# Nanobody substitutions against a Streptomyces oxidoreductase

The target is an SDR family NAD(P)-dependent oxidoreductase from Streptomyces, possibly a single domain of it.

Target sequence: MPLSAYDLTGRAAFVTGAASGIGRASALLLAEAGATVHCADRDETGLRRTYDLIADAGGSSRSHPLDVTDRGQVRAAVGAAGPLDVLVAAAGIMHTSSVLETADEDLDRVLAANFKGVLYACQEVARSLTARSAPGSLITMASGAVDSASAGRHRD

Starting nanobody, numbered sequentially along the chain: QVQLVESGGGPVEAGGSLRLSCAASGRIFRDAIMAWFRQAPGKEREFLSVLDGINGYTSIADSVKGRFTMSRDPAKITVYLQMNGLKPEDTAVYYCAANRFGWYPGLAKPSSYDDWGQGTQVTVSS

A model of the two together, with the target as the first chain:
């Protein structure tokens, strides 16, 4: 149940990483608060599940299959979403290998996804807000499980 | 059942105008992403325009930009295609289509649309 102070009726949100985990949970909560939620992820099956969960609860959403490390895809999706009020940048690759067995190449993939995904989403949503001279909230997810460059940045 | 019914087609002189209408089921009109396509004889269906009624997203094909305008009337559950400056090359069957699940990539592709009308013929004489 959303708090009344967080009523988002008439607002729009963009959520990366929305096919599972914290991103899906964020998308569900934002939709419950009344926002139209634009859900972005590369996992199309997971996106369909998030769409179904939102629709079953009476909420509104749109689905954007995309790779967050591809700026062009992120730009196209943010442009298609129109005016946005909230960004939740929750995309990332969770690596299931033990710490002792994590290959350098797997670590590089996790860092690229966490850094580029957050950066591109923030840049494109900020361009949209700036072009409208509108306030907005950019929420980034810092993983405590990885040494990500995004974990050290100040973002509101 | 979802039904889309196009109307407003017919013969028209080059340089003339027509407005096509697409009547849709109530829920589809309010929530669906709606598009117009056309198909000339022997050709593939060509994307013309798309409108997402929830967020106002719209796009129009370069080939008809400046001449065709897509709009909707939520009170009548109707989507329109206003066509001005018609040319013989615009002769085709015009189709209304609906993407009812709100799935964004590929909105210019016919495969992105679940529901289609029967089409209305537009014939532009020189």
């Amino acid at each position: 149940m959303p708090l009344s102070a967080y009523d988002l009726t008439g607002r729009a949100a963009f959520v990366t990483g929305a096919a599972s985990g914290i991103g899906r949970a964020s998308a569900l909560l934002l939709a419950e608060a009344g926002a139209t939620v634009h859900c972005a992820d590369r996992d199309e099956t997971g996106l369909r599940r998030t769409y179904d969960l939102i629709a079953d609860a009476g909420g509104s959403s749109r689905s954007h299959p995309l790779d967050v490390t591809d700026r062009g895809q992120v730009r196209a999706a943010v442009g298609a979403a129109g005016p946005l009020d909230v960004l939740v940048a929750a995309a990332g690759i969770m690596h299931t290998s033990s710490v002792l067995e994590t290959a350098d190449e797997d670590l590089d993939r996790v860092l690229a996804a966490n850094f580029k995904g957050v950066l591109y989403a923030c840049q494109e949503v900020a361009r949209s807000l700036t072009a409208r001279s509108a306030p907005g909230s950019l929420i980034t997810m810092a993983s405590g499980a990885v040494d990500s460059a995004s974990a050290g940045r100040h973002r509101d | 059942q979802v039904q889309l019914v196009e109307s407003g087609g017919g013969p028209v002189e080059a340089g003339g105008s027509l407005r096509l209408s697409c009547a849709a089921s109530g829920r589809i009109f309010r929530d669906a992403i709606m598009a117009w396509f056309r198909q000339a004889p022997g050709k593939e269906r060509e994307f013309l325009s798309v409108l997402d009624g929830i967020n106002g997203y719209t796009s129009i094909a370069d080939s008809v930009k400046g001449r065709f305008t897509m709009s909707r009337d939520p009170a009548k559950i109707t989507v329109y295609l206003q066509m001005n400056g018609l040319k013989p090359e615009d002769t085709a069957v015009y189709y209304c289509a609906a993407n009812r699940f709100g799935w964004y990539p590929g909105l210019a592709k016919p495969s992105s649309y679940d529901d289609w009308g029967q089409g209305t013929q537009v014939t532009v004489s020189s």

Nothing here has been measured: every structure and every effect on binding is a computed prediction.

## 1. Binder positions 52 and 105

Against the starting design, our first incumbent, the mutant carrying p.Asp52Arg and p.Pro105Asp loses heavily on predicted affinity. In the incumbent, Asp52 in CDR2 forms a salt bridge with target Arg62, and Pro105 in CDR3 rests against target Pro65. The mutant cannot be placed reliably on the target. Repulsion between the two arginines is a plausible cause, but the substitutions are not separated.

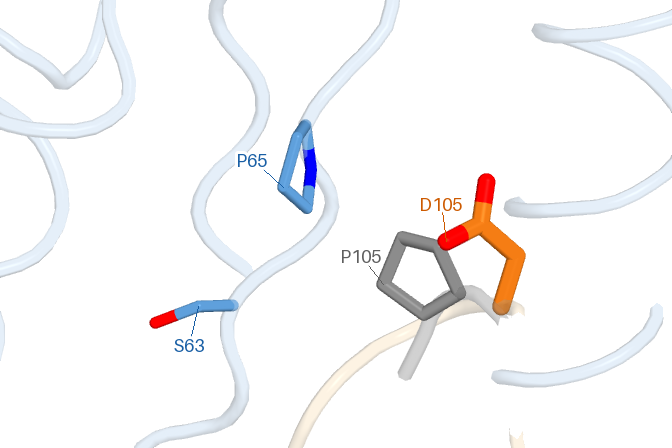
p.Pro105Asp laid onto the incumbent's pose near Ser63 and Pro65, with the old side chain gray, the new one orange and target residues blue. The close-ups each come from a single predicted structure, whose polar contacts are dashed; the text follows the consensus of the predictions, so the two can differ.

## 2. Binder positions 31, 52 and 102

Introducing p.Asp31Val, p.Asp52Asn and p.Gly102His greatly decreases predicted affinity and leaves the binding mode uncertain. Asp31 in CDR1 normally makes a backbone hydrogen bond with target Arg62, while Gly102 in CDR3 bonds backbone to backbone with target Ser63. Asparagine keeps the shape of Asp52 without its charge, and histidine may crowd the closely paired backbones. Any of these changes could contribute.

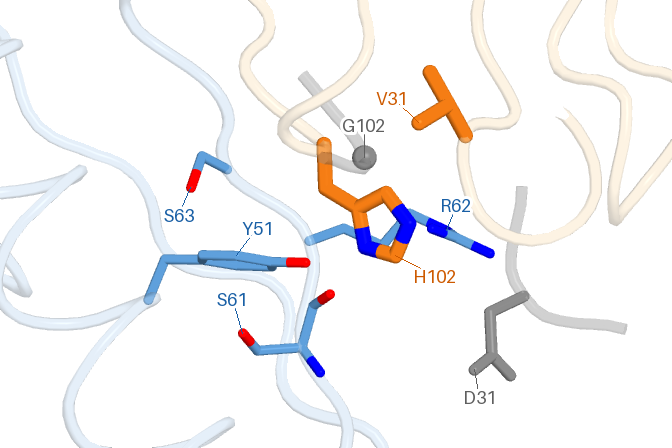
p.Gly102His and p.Asp31Val with target Tyr51, Ser61, Arg62 and Ser63.

## 3. Binder positions 52, 57 and 103

If we introduce p.Asp52Trp, p.Tyr57Asp and p.Trp103His, we expect much looser binding. Besides removing the salt bridge, this mutant replaces Tyr57 in CDR2, which lies against target Ala80, and Trp103 in CDR3, which spreads over target Glu44, Leu47, Arg48, Ser63 and Pro65. No dependable complex emerges, so we cannot apportion the loss.

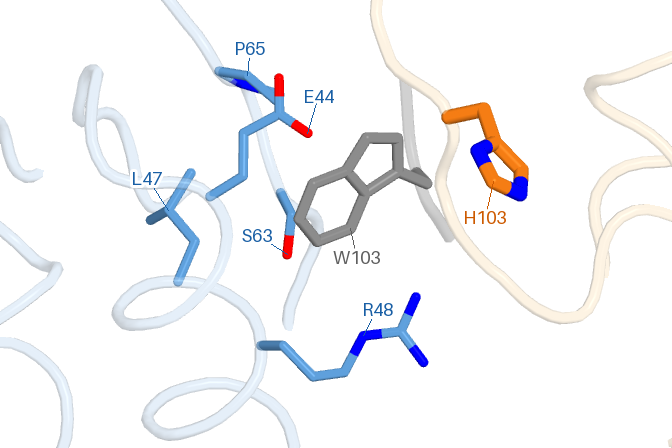
p.Trp103His laid onto the incumbent's pose, beside target Glu44, Leu47, Arg48, Ser63 and Pro65.

## 4. Binder positions 103 and 104

The mutant with p.Trp103Ile and p.Tyr104Asp falls far behind the incumbent on predicted affinity, and its placement is unresolved. Tyr104 in CDR3 ordinarily touches target Arg62, His64 and Ala80 while its backbone pairs with target Ser63. Aspartate could keep the backbone bond but offers little packing surface. Removing both neighbouring aromatic residues may cost too much.

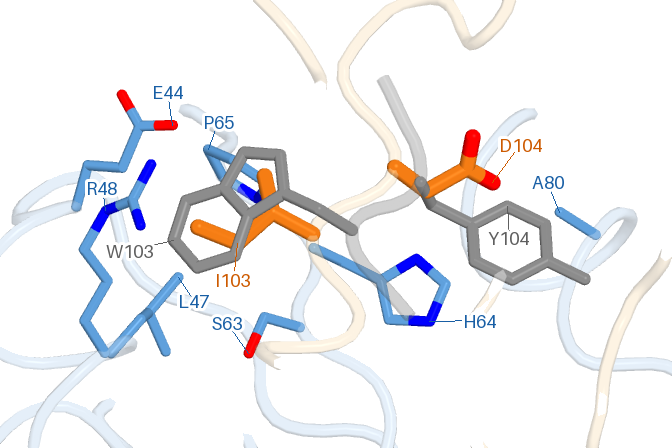
p.Trp103Ile and p.Tyr104Asp among target residues including Arg48, Ser63, His64 and Ala80.

## 5. Binder positions 33, 57 and 105

Introducing p.Ile33His, p.Tyr57Phe and p.Pro105Tyr sharply lowers predicted affinity. Ile33 in CDR1 leans on target Arg62, whose long side chain offers nonpolar surface as well as charge, and histidine may suit it less well. Position 57 loses only a hydroxyl beside target Ala80, while position 105 gains bulk beside target Pro65. Without a trustworthy structure, the cause stays open.

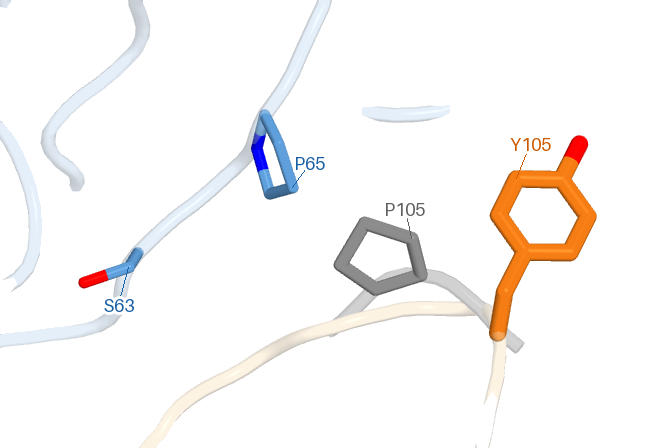
p.Pro105Tyr beside target Ser63 and Pro65.

## 6. Binder positions 54, 103 and 106

With p.Ile54Gly, p.Trp103Phe and p.Gly106Arg, the modelled result is far looser binding and no settled orientation. Ile54 in CDR2 sits against target Thr36 and Arg62, and glycine has no side chain to fill that space. Phenylalanine shrinks the ring at 103, and arginine adds charge at a CDR3 position with no consistent target contact. Lost packing is one possible explanation.

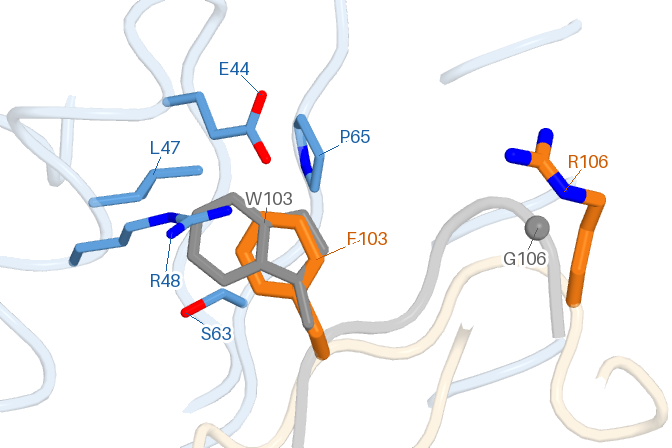
p.Trp103Phe and p.Gly106Arg with target Glu44, Leu47, Arg48, Ser63 and Pro65.

## 7. Binder positions 33 and 102

Against the incumbent, the mutant with p.Ile33Pro and p.Gly102Glu loses by a wide margin on predicted affinity. The model cannot say where it sits. Proline restricts the backbone and removes isoleucine's reach toward target Arg62, while glutamate adds a side chain where Gly102 pairs with target Ser63. Either could disturb the fit.

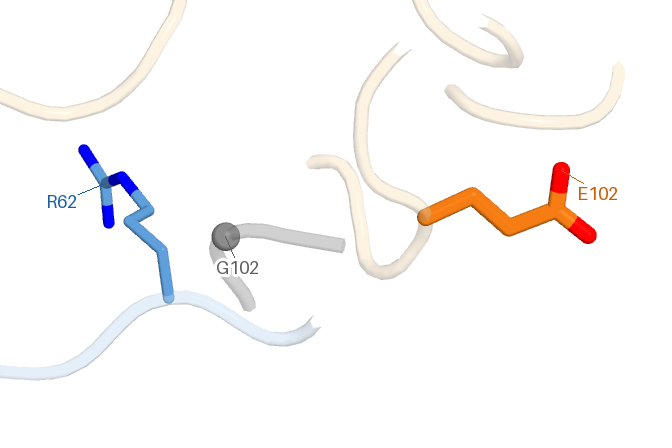
p.Gly102Glu laid onto the incumbent's pose near target Arg62.

## 8. Binder position 33

Introducing p.Ile33Val alone greatly decreases predicted affinity. Valine is just one carbon smaller than isoleucine, yet the complex is no longer modelled with confidence. We infer that packing against target Arg62, or the loop shape supporting it, depends closely on this side chain. The losses with histidine and proline are consistent with that reading.

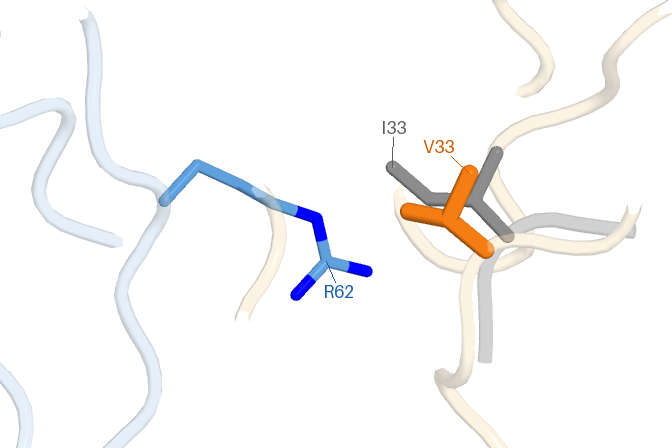
p.Ile33Val beside target Arg62.

## 9. Binder positions 54, 103 and 108

If we introduce p.Ile54Leu, p.Trp103Ser and p.Ala108Asp, we expect tighter binding, and this mutant becomes the incumbent. Leu54 keeps the contacts with target Thr36 and Arg62 and also reaches target Ser60, perhaps because leucine branches farther from the backbone. Ser103 gives up tryptophan's broad footprint and merely grazes target Ser63 and Pro65. Position 108 in CDR3 has no lasting contact before or after.

We cannot credit any one substitution, but the large ring at 103 is evidently dispensable in this combination.

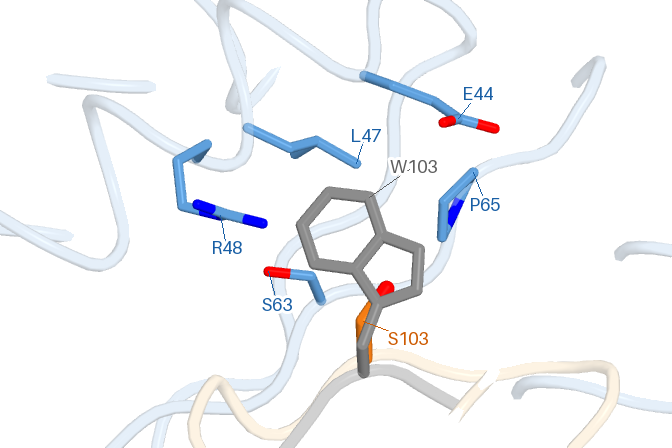
p.Trp103Ser with target Glu44, Leu47, Arg48, Ser63 and Pro65.

## 10. Binder positions 31, 33 and 104

Against the new incumbent, the mutant with p.Asp31Glu, p.Ile33Asp and p.Tyr104Ser is far behind on predicted affinity and has no reliable pose. All the replaced residues contact target Arg62. An extra acid near an arginine might seem attractive, but it costs the nonpolar Ile33, and serine removes the ring lying against target His64 and Ala80. Charge apparently does not compensate for packing here.

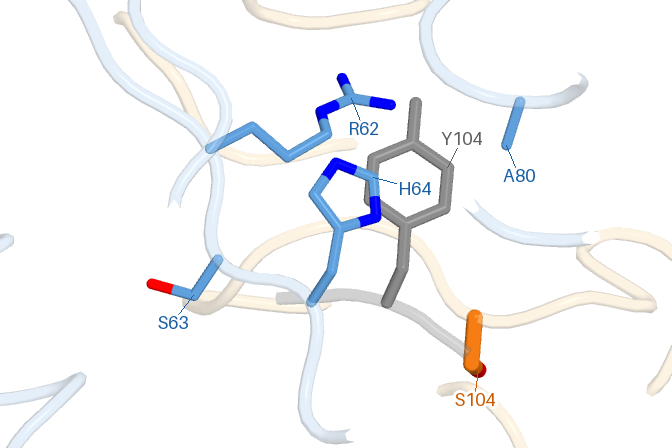
p.Tyr104Ser with target Arg62, Ser63, His64 and Ala80.

## 11. Binder position 52

Introducing p.Asp52Lys sharply decreases predicted affinity, leaving no credible arrangement of the two proteins. The incumbent's Asp52 both presses against target Arg62 and forms a salt bridge with it, whereas lysine brings a like charge. This isolated change, alongside the losses involving arginine, asparagine and tryptophan, suggests that the negative charge is important.

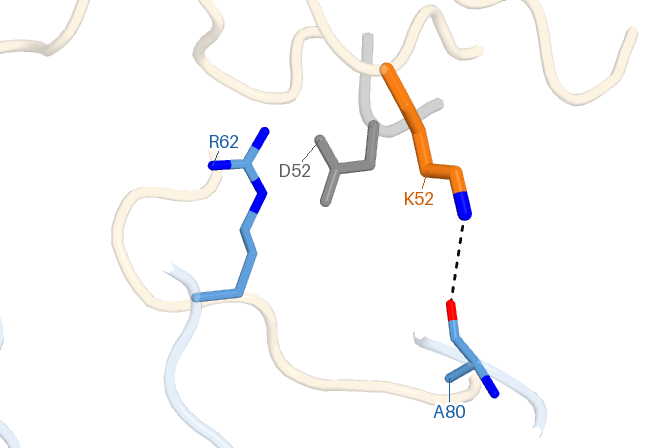
p.Asp52Lys with target Arg62 and Ala80.

## 12. Binder positions 33, 54 and 103

If we introduce p.Ile33Pro, p.Leu54Gly and p.Ser103Phe, the prediction is much looser binding, with the docking geometry in doubt. Ile33 and Leu54 both provide nonpolar surface for target Arg62, and both are removed. Restoring a ring at 103, where serine only brushes the target, does not rescue the combination.

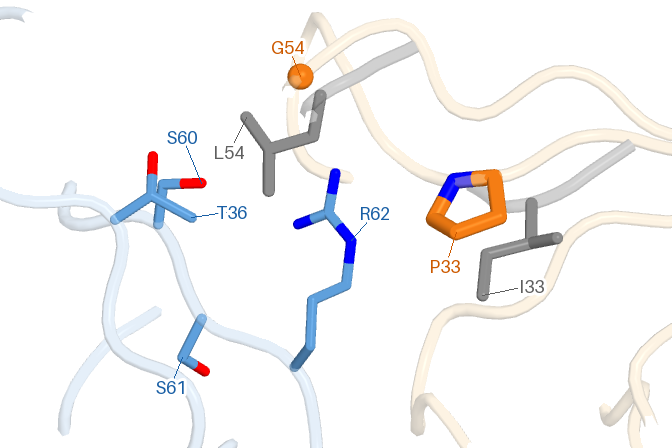
p.Leu54Gly and p.Ile33Pro with target Thr36, Ser60, Ser61 and Arg62.

## 13. Binder position 54

Against the incumbent, the p.Leu54Gly mutant loses heavily on predicted affinity. Where leucine covers target Thr36, Ser60 and Arg62, glycine makes only slight contact with Arg62. Other interactions appear: binder Arg27 and Asp31 form salt bridges with target Asp56 and Arg62, respectively, and binder Phe29 meets target Ala55. They do not make up the loss, which suggests that an aliphatic side chain at 54 helps seat the nanobody.

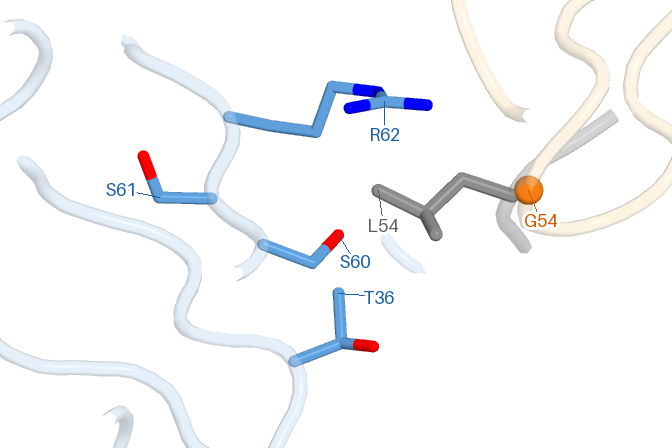
p.Leu54Gly with target Thr36, Ser60, Ser61 and Arg62.

## 14. Binder positions 54, 101 and 104

Introducing p.Leu54Ile, p.Phe101Tyr and p.Tyr104Gly greatly reduces predicted affinity and yields no convincing complex. Position 54 returns to its starting residue. Phe101 in CDR3, which lies against target Arg48 and Tyr51, gains a hydroxyl. Deleting the Tyr104 ring from target Arg62, His64 and Ala80 is the most drastic change and a likely contributor, though it is not isolated.

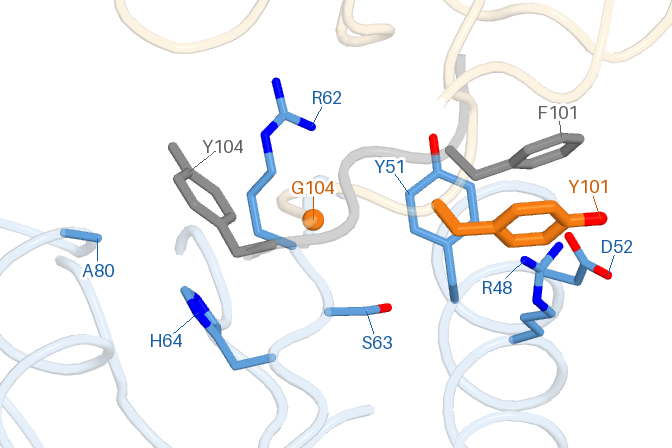
p.Phe101Tyr and p.Tyr104Gly among target residues including Arg48, Tyr51, Arg62, His64 and Ala80.

## 15. Binder position 103

If we introduce p.Ser103Phe alone, we expect looser binding. Serine hardly touches target Ser63 and Pro65, while phenylalanine packs against both and extends to target Leu47 and Arg48. The contacts therefore do not explain the loss. The lesson is that a larger footprint need not improve a prediction.

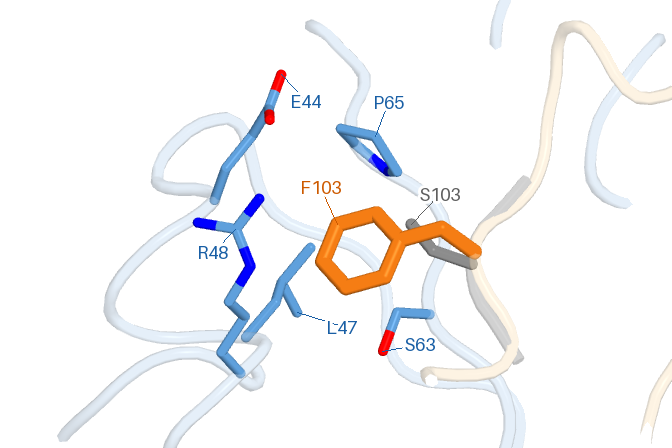
p.Ser103Phe with target Glu44, Leu47, Arg48, Ser63 and Pro65.

## 16. Binder position 101

Against the incumbent, the p.Phe101Tyr mutant loses on predicted affinity. The ring stays against target Arg48 but leaves target Tyr51, and farther away binder Tyr57 loses its contact with target Ala80. The added hydroxyl may be awkward to accommodate against this helix, shifting the ring and perhaps the whole binder.

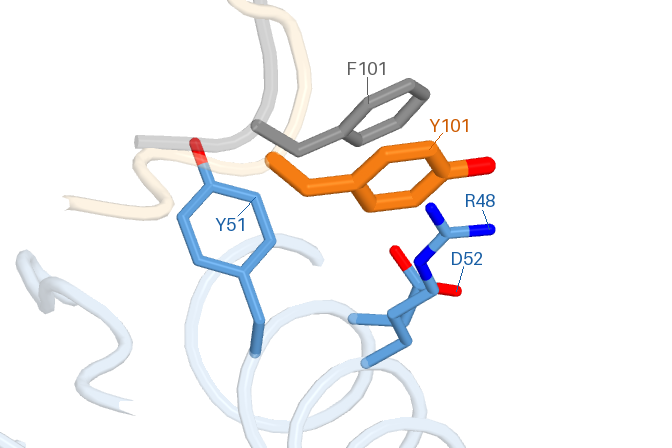
p.Phe101Tyr with the target's Arg48, Tyr51 and Asp52.

## 17. Binder positions 53 and 106

Introducing p.Gly53Pro and p.Gly106Asp increases predicted affinity, and both are carried into the new incumbent. Neither glycine has a steady partner on the target. Pro53 in CDR2 now touches target Arg62 lightly, Asp106 still makes no regular contact, and binder Asn55 gains packing against target Ala81. Replacing flexible glycines may steady the loops, particularly between Asp52 and Leu54, but we cannot tell which substitution is responsible.

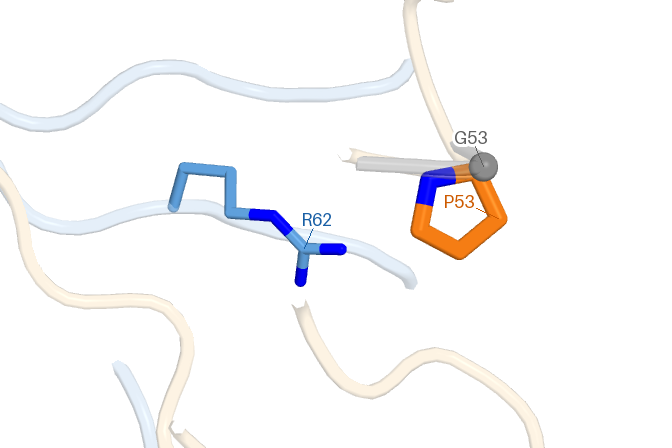
p.Gly53Pro beside target Arg62.

## 18. Binder position 105

If we introduce p.Pro105Lys, the modelled result is tighter binding, and the substitution is kept. The incumbent's proline just skims target Pro65. Lysine packs against target Pro65 and Glu44 and forms a salt bridge with Glu44, although binder Leu54 loses target Thr36 and binder Asn55 no longer packs against target Ala81.

A long nonpolar stem with a positive tip appears to suit this site. Aspartate and tyrosine, tried earlier in losing combinations, could not form that bridge.

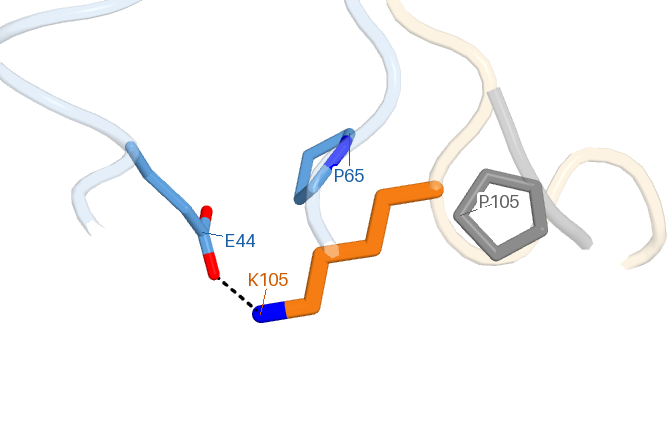
p.Pro105Lys with target Glu44 and Pro65.

## The resulting design and what the target asks of a binder

The best design overall is mutant 18, which carries p.Gly53Pro, p.Ile54Leu, p.Trp103Ser, p.Pro105Lys, p.Gly106Asp and p.Ala108Asp. It is predicted to bind far better than the starting nanobody, and its interface is modelled with confidence.

Final sequence: QVQLVESGGGPVEAGGSLRLSCAASGRIFRDAIMAWFRQAPGKEREFLSVLDPLNGYTSIADSVKGRFTMSRDPAKITVYLQMNGLKPEDTAVYYCAANRFGSYKDLDKPSSYDDWGQGTQVTVSS

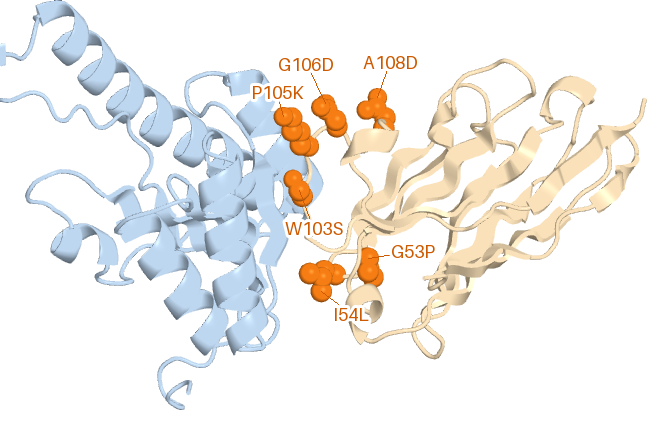
The whole final complex, with the target pale blue, the binder pale orange and side chains that differ from the start as orange spheres.

The predictions favor a binder built around target Arg62, with an acid to pair with its charge and nonpolar side chains to cover its length. Asp52 supplies the acid, and Ile33, Leu54 and Tyr104 supply the packing, supported by a backbone hydrogen bond from Asp31. Binder Asn55 bonds to the backbone of target Ala80 and Ala81, with Tyr57 resting on Ala80.

In CDR3, they favor keeping Gly102 and Tyr104 paired with the target strand at Ser63, although substitutions at these positions are tested only in combination. On the adjacent target helix, they favor a plain phenyl ring at binder 101 against Arg48 and Tyr51, and a lysine at binder 105 reaching Glu44. Binder Arg100 adds a backbone hydrogen bond with target Tyr51. Serine is preferred to phenylalanine at 103, while Pro53, Asp106 and Asp108 are supported only as parts of combinations.

The changes to avoid, according to the predictions, are reversing the charge at 52, trimming Ile33 even to valine, removing the side chain at 54, adding a hydroxyl at 101, and enlarging Ser103 to phenylalanine merely to gain contact.